The target is a putative bacterial ATPase, possibly just one domain of it: MQSLEKTSDVYGRAFEHFIALELRAYLSYRRLRSPLSYWQSQQHQEVDFIVGDDIAIEVKSADKIHDKHLKGIRLLKQENICKKYMVISHDLIHRKEEGIDIIHWKYFLEKLWNDDLL

The starting design is a 63-residue minibinder: NEIIELLIILYQFAYEMQKIFVEKIKKASSSDDLDKLTKKKERQQNRIEEIQELIKKILRKND

Predicted starting complex, target first:
């Protein structure tokens, strides 16, 4: 029962895994050789996905994105190694904060599969 | 069983993606777009069927 809540640990792992599966499928579909990697800072902050030198993507299974959710991707953005920085969640309010796009996961996947991101 | 729980959630996400592609197929204006969307929909259907088979295997093994 807990695994069906959008904020549970099991749901969060499944959500990240689903996004990883979609990213790998998309890269294969486009025959792109961009690596799909992960980033971690010395301060134990993480960003779930980095696609080549193009997009950094943090995935949060949360209904609302707060400042605490942006810490890792802000640190990565200071490195200036990607063209785009995104947080994907269940938050329905689309916005941009400090050059970081915060969007709902369904709209992210629509843009990805419309070839609007890579 | 935590593995079954993860598979059910993945099934739910695959089903949501399939619904997105079904709606886009209804709005497709070219045969090239329709073909691409149909292949994406079929990929999600195959994933759904694979997840269902894995769940059946796990439940039978636990009998």
């Amino acid at each position: 029962m807990q695994s069906l809540e959008k904020t549970s640990d099991v749901y969060g792992r499944a959500f990240e895994h689903f996004i990883a599966l979609e990213l790998r499928a998309y890269l294969s579909y486009r025959r792109l050789r961009s690596p799909l990697s992960y980033w971690q800072s010395q301060q134990h902050q993480e960003v779930d996905f980095i696609v080549g030198d193009d997009i950094a993507i943090e995935v949060k299974s949360a209904d609302k994105i707060h400042d605490k959710h942006l810490k890792g991707i802000r640190l990565l953005k200071q490195e200036n190694i990607c063209k785009k920085y995104m947080v994907i969640s269940h938050d329905l309010i689309h916005r941009k904060e400090e050059g970081i796009d915060i969007i709902h996961w369904k709209y992210f996947l629509e843009k990805l599969w419309n070839d609007d991101l890579l | 069983n935590e593995i079954i729980e993860l598979l059910i959630i993945l099934y739910q996400f695959a089903y949501e993606m399939q619904k997105i592609f079904v709606e886009k197929i209804k709005k497709a204006s070219s045969s090239d777009d329709l073909d691409k969307l149909t292949k994406k929909k079929e990929r999600q259907q195959n994933r759904i069927e694979e997840i269902q088979e894995l769940i059946k295997k796990i439940l039978r093994k636990n009998d």

The site on the target is mostly helical. It offers nonpolar and aromatic side chains, including Val10, Ala14, Phe18, Leu21, Trp105 and Trp113, among charged ones such as Arg13, Glu22, Lys106 and Glu110. Every structure here is computed, and each verdict on binding is a prediction from that modelled interface, not a measurement. Each trial alters the current lead, the best binder so far, which at first is the starting design.

Problem: What happens when Ile9, in the binder's first helix, changes to Leu?

Solution: The modelled interaction gets weaker. The two side chains differ only in where they branch, but neither design has a reliable placement on the target, so contacts cannot explain the loss.

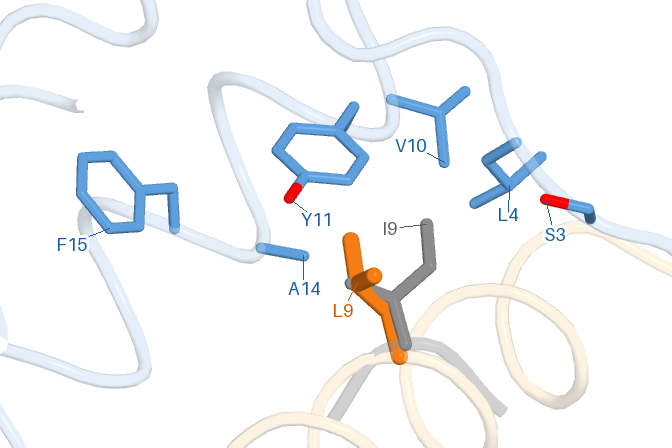
Ile9 to Leu, with the old side chain in gray, the new one in orange and target residues, including Val10, Tyr11 and Ala14, in blue. In every panel, a dashed line is a polar contact in that particular model; the discussion ignores those that don't recur across predictions.

Problem: How does a charge reversal in the first helix, Glu16 to Lys, fare?

Solution: It is disfavored by the calculation. An acid may suit this position better than a base, though the docking is too uncertain to identify a partner.

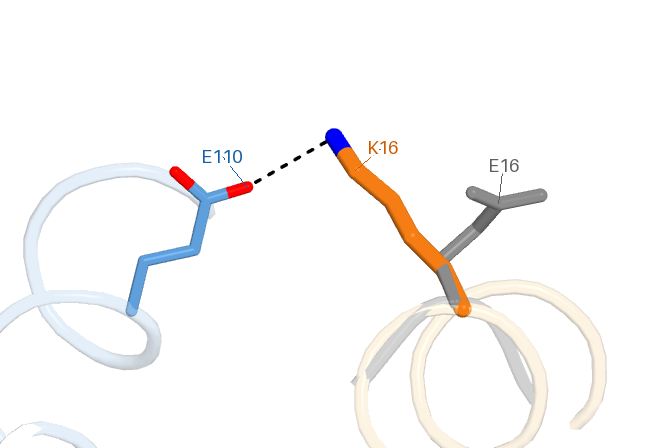
Glu16 to Lys near target Glu110, with the old binder laid onto the new pose.

Problem: What about the next residue along, with Met17 to Gln?

Solution: The change is predicted to be damaging. Gln has a similar length but a polar tip, so nonpolar character may matter here. Neither model is settled enough to show where.

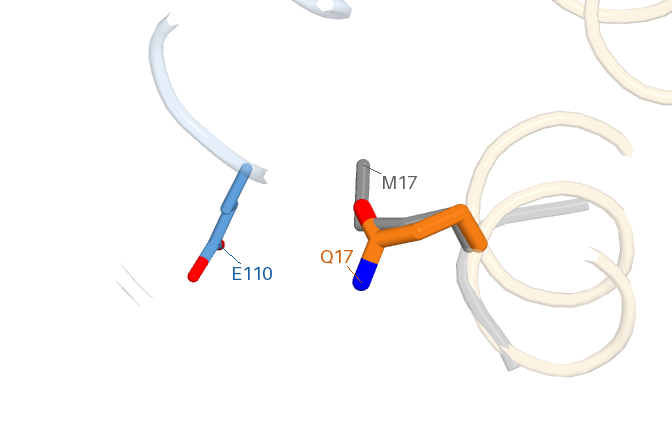
Met17 to Gln near target Glu110, with the old binder superimposed on the new pose.

Problem: What does Phe13 to Ala do in the first helix?

Solution: It weakens the modelled interaction. Cutting an aromatic ring back to a methyl group removes considerable nonpolar surface, a plausible cost even with the binding mode unresolved.

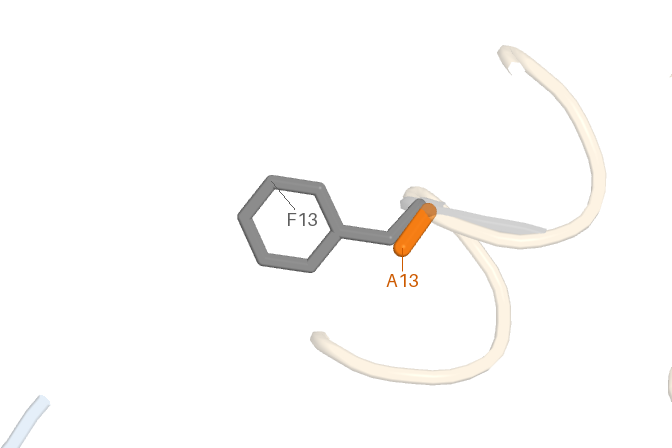
Phe13 to Ala, with the old binder laid onto the new pose and no target residue close enough to draw.

Problem: How does the first helix take Leu10 to Val?

Solution: This is predicted to be tolerated, with no real gain, so Leu stays. Val is smaller but still hydrophobic, and the binder's position remains uncertain with either.

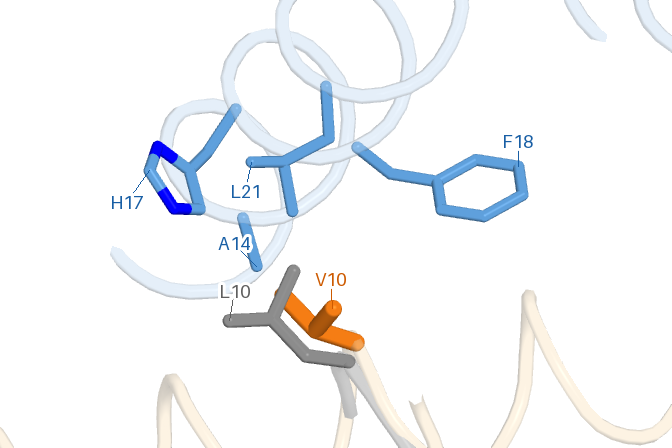
Leu10 to Val beside target Ala14, His17, Phe18 and Leu21.

Problem: What follows from two changes in the first helix, Glu2 to Asp and Phe13 to Tyr?

Solution: The calculation disfavors the pair. One shortens an acidic side chain and the other adds a hydroxyl to a ring. With both made together and no trustworthy contacts, neither can be singled out.

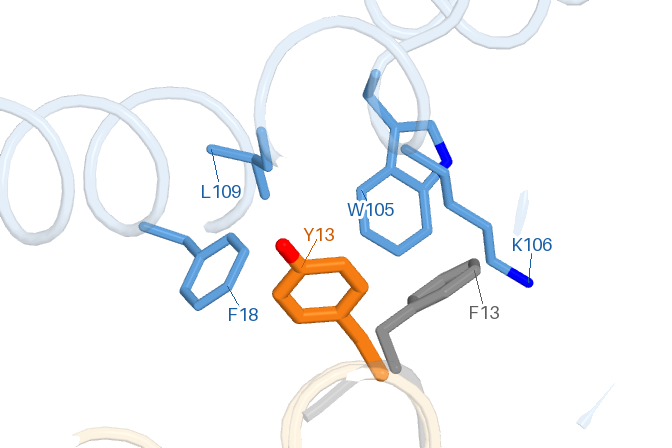
Phe13 to Tyr among target Phe18, Trp105, Lys106 and Leu109, with the old binder overlaid on the new pose.

Problem: What is the effect of Met17 to Pro?

Solution: The modelled interaction gets weaker. There is no dependable complex to inspect, but proline lacks the backbone NH that a helix uses for hydrogen bonding. It may distort the first helix as well as remove Met's nonpolar reach.

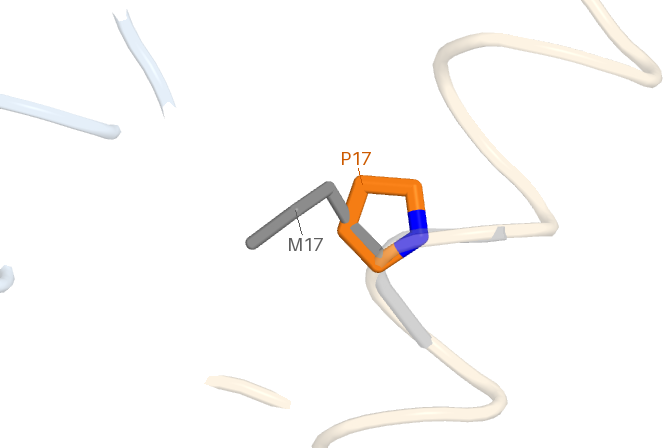
Met17 to Pro, with the old binder laid onto the new pose and no target residue within drawing range.

Problem: What does Glu5 to Ile do near the start of the first helix?

Solution: The prediction is about the same. Trading a charge for a branched hydrocarbon leaves the docking unresolved, and the starting design is still the current lead.

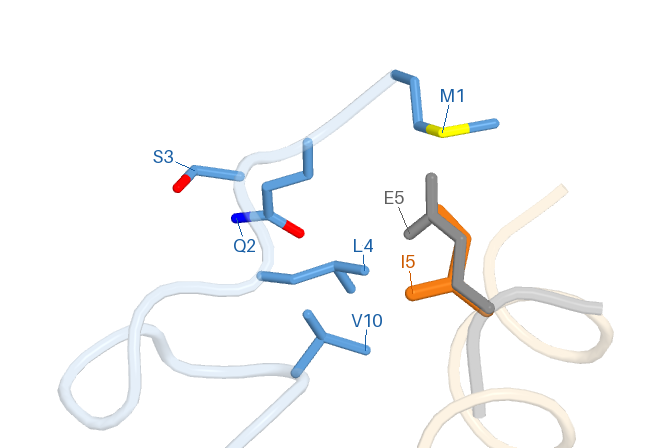
Glu5 to Ile near target Met1, Gln2, Ser3, Leu4 and Val10.

Problem: How does Lys40 to Gln, in the binder's second helix, fare?

Solution: The modelled interaction gets far stronger, and this design becomes the current lead. The binder now has a credible placement, with Gln40 resting against target Trp113. A neutral amide may sit beside that ring more comfortably than Lys, or losing a charge may ease repulsion in a lysine-rich stretch of the binder. Both are inferences, since Lys40 has no reliable contacts to compare.

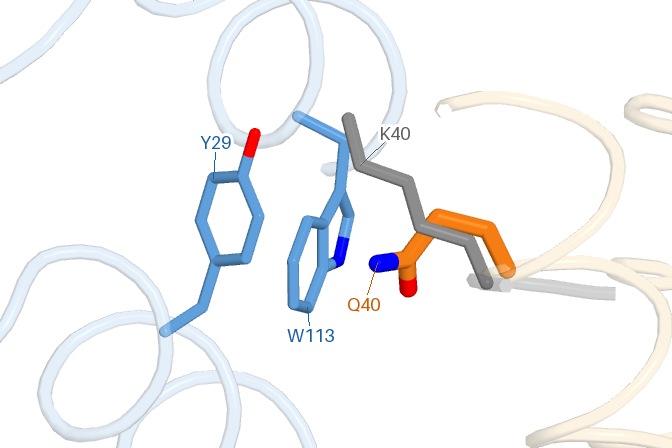
Lys40 to Gln beside target Tyr29 and Trp113.

Problem: What happens when Leu10, in the first helix, changes to Thr?

Solution: It is predicted to be damaging. Leu10 nestles against target Ala14, His17 and Phe18, whereas Thr holds no lasting contact. A new contact between binder Lys36 and target Tyr29 does not compensate. Since the similarly sized Val is tolerated in the starting design, Thr's polarity may be the trouble, although the backgrounds differ.

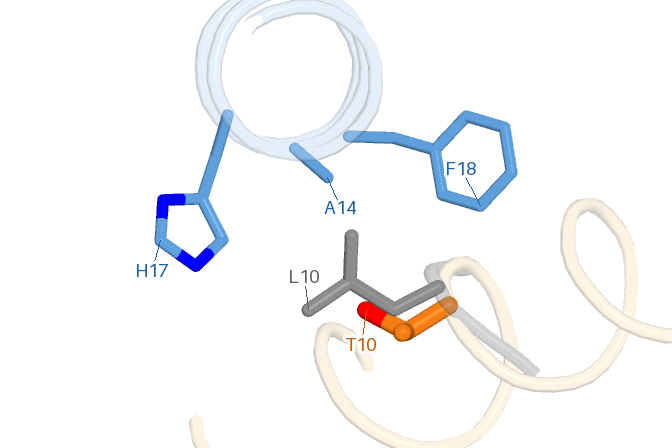
Leu10 to Thr facing target Ala14, His17 and Phe18.

Problem: What comes of Lys36 to Arg in the second helix?

Solution: The calculation is essentially indifferent, so the change is not kept. Both side chains hydrogen-bond to the backbone of target Trp113. Arg gives up Lys's salt bridge with target Asp115 for a hydrogen bond to target Asn114, apparently an even trade.

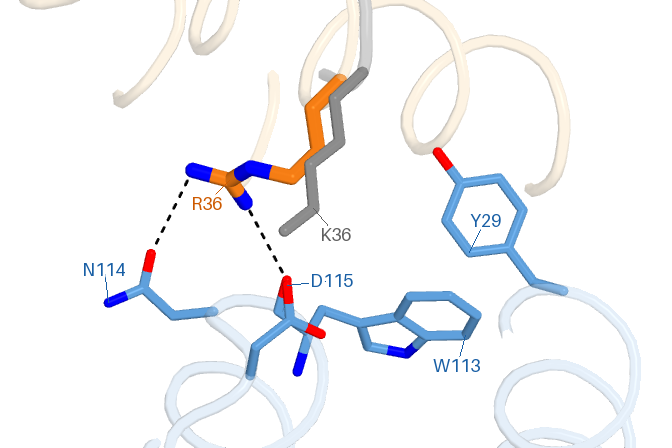
Lys36 to Arg near target Tyr29, Trp113, Asn114 and Asp115.

Problem: What about one change in each helix, Glu2 to Phe and Arg43 to Lys?

Solution: Together they weaken the modelled interaction. In the current lead, Glu2 touches target Val10 and forms a salt bridge with target Arg13, while Arg43 pairs with target Glu22 and lies against target Ala25 and Trp113. Neither replacement keeps a consistent contact.

The binder also shifts. Its Met17 gains contact with target Glu22 and Trp113, and its Ile20 with target Leu109, but its Ile9 and Leu10 leave target Ala14. The two salt bridges may help hold the binder in register, though their roles cannot be separated here.

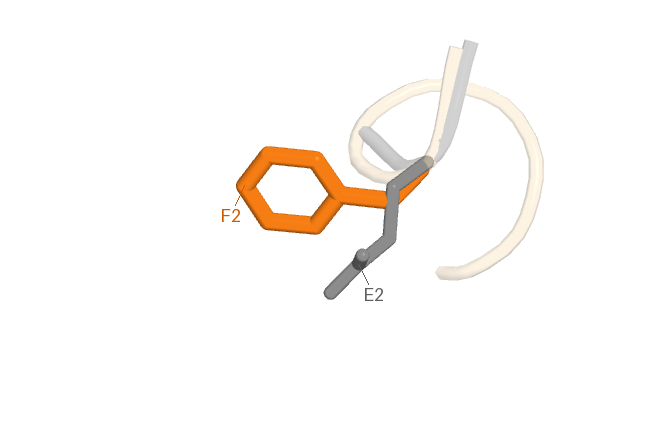
Glu2 to Phe, with the old binder overlaid on the new pose and no target residue near enough to show.

Problem: How do Ala14 to Gly in the first helix and Arg47 to Met in the second fare together?

Solution: They are predicted to be severely damaging. Arg47 leans on target Phe18 and forms a salt bridge with target Glu22, while the uncharged Met only grazes both. Binder position 14 just brushes target Phe18 as either Ala or Gly, but glycine tends to destabilize helices. The lost charge pair, a looser helix or both could be responsible.

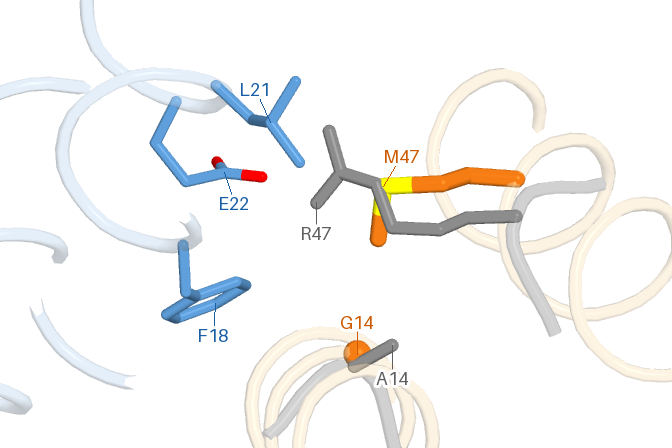
Arg47 to Met and Ala14 to Gly, with target Phe18, Leu21 and Glu22.

Problem: What does Lys36 to Asn do in the second helix?

Solution: It is favored by the calculation and joins Gln40 in the current lead. Lys's links to target Asp115 and the Trp113 backbone give way to a hydrogen bond with target Arg30. A short, neutral amide may suit the neighborhood of that positive residue better than Lys or Arg, which would fit both trials at this position.

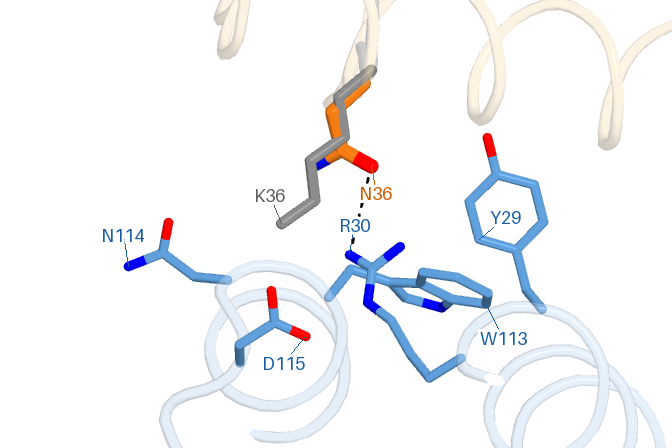
Lys36 to Asn among target Tyr29, Arg30, Trp113, Asn114 and Asp115.

Problem: What is the effect of Lys39 to Ile with Arg43 to Ile, both in the second helix?

Solution: The modelled interaction gets weaker. Position 39 still meets target Tyr29, and position 43 still meets target Ala25 and Trp113, but its salt bridge to target Glu22 is gone. Elsewhere, binder Arg47 gains a hydrogen bond to the backbone of target Leu21, while binder Phe13, Ile20 and Phe21 lose touch with target His90, Glu110 and Trp113, respectively. The missing salt bridge is a reasonable suspect, though neither change is tested alone.

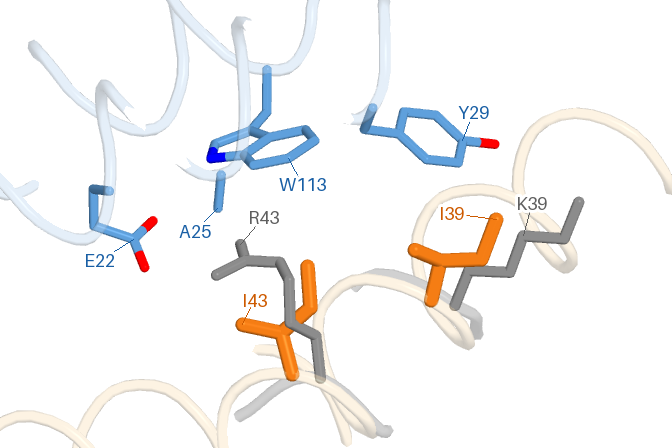
Arg43 to Ile and Lys39 to Ile, with target Glu22, Ala25, Tyr29 and Trp113.

Problem: How does the first helix take Ile20 to Tyr?

Solution: The change is predicted to be advantageous and is carried forward. Like Ile, Tyr lies against target Lys106 and Glu110, but it adds a hydrogen bond to Glu110. A ring with a polar tip seems well matched to side chains with hydrocarbon stems and charged ends. Other contacts adjust too: binder Met17 trades target Phe18 for Lys106, for example, and binder Glu2 slips off target Val10.

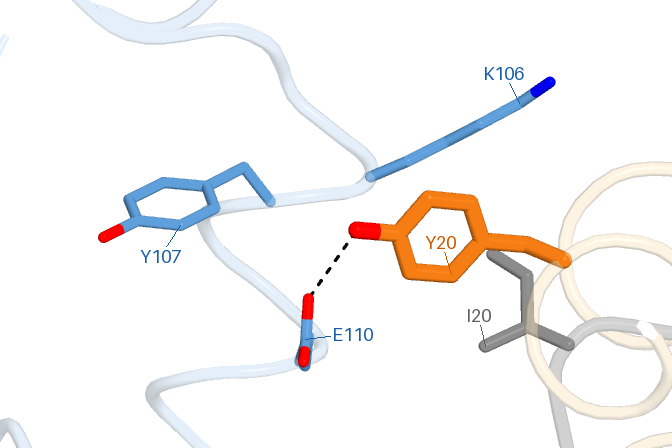
Ile20 to Tyr beside target Lys106, Tyr107 and Glu110.

Problem: What follows from Leu6 to Phe in the first helix and Ile51 to Phe in the second?

Solution: The modelled interaction gets stronger, and both changes enter the current lead. Leu6 covers target Ala14 and His17, and Phe6 extends that footprint to target Val10 and Arg13. Ile51 has no persistent partner, whereas Phe51 reaches target Leu21. Binder Glu2 and Glu5 also settle against target Val10, and binder Arg47 hydrogen-bonds to the backbone of target Leu21, though binder Phe13 leaves target Ala14. The larger rings probably fill space the smaller side chains leave open, but the credit belongs to the pair.

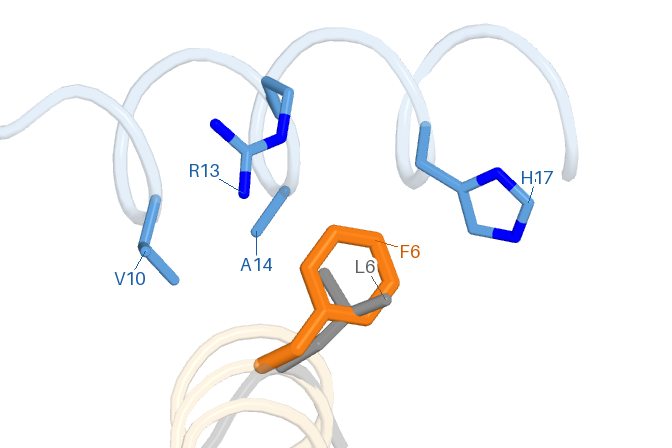
Leu6 to Phe against target Val10, Arg13, Ala14 and His17.

The best design overall carries Leu6 to Phe, Ile20 to Tyr, Lys36 to Asn, Lys40 to Gln and Ile51 to Phe. Its predicted interaction is far stronger than that of the starting design, and its interface is modelled with confidence.

Its sequence is: NEIIEFLIILYQFAYEMQKYFVEKIKKASSSDDLDNLTKQKERQQNRIEEFQELIKKILRKND

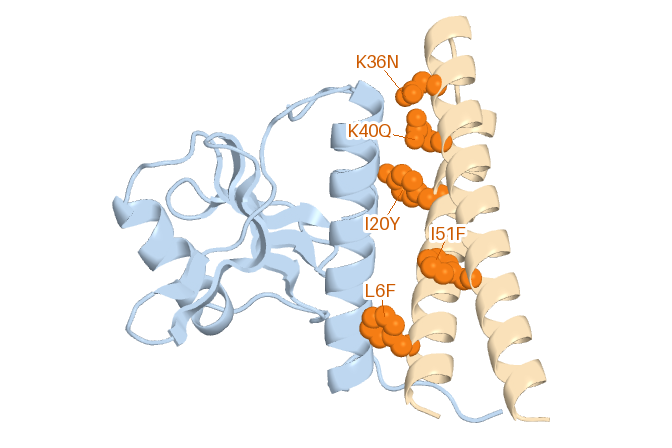
The whole final complex, with the target in pale blue, the binder in pale orange and the side chains that differ from the start as orange spheres.

For this target, the predictions favor a first helix with a broad nonpolar face. Binder Phe6, Ile9 and Leu10 cover the target's stretch from Val10 to Phe18. Binder Phe13 sits among the rings of target Tyr11, Phe15, Phe18, His90 and Trp105, and binder Met17 reaches target Trp105, Lys106 and Leu109. Complementary polar groups border that face: binder Glu2 pairs with target Arg13, binder Glu16 with target Lys106, and binder Tyr20 and Lys24 with target Glu110.

On the second helix, the calculation favors neutral amides at positions 36 and 40, with Gln40 bringing the one large predicted gain. Both meet target Trp113 in the final model, where Asn36 hydrogen-bonds to its backbone instead of to target Arg30. The favored design also keeps Arg43, Gln44 and Arg47 around target Glu22 and sets Phe51 against target Leu21.

The predictions argue against a small polar residue at binder position 10, stripping the ring from 13, reversing the charge at 16, placing Gln or Pro at 17, and even swapping Ile9 for Leu, although all but the first come from uncertainly docked designs. Every trial that breaks a salt bridge to target Glu22 is also disfavored, always alongside a second change, so keeping both arginines is the choice the models best support.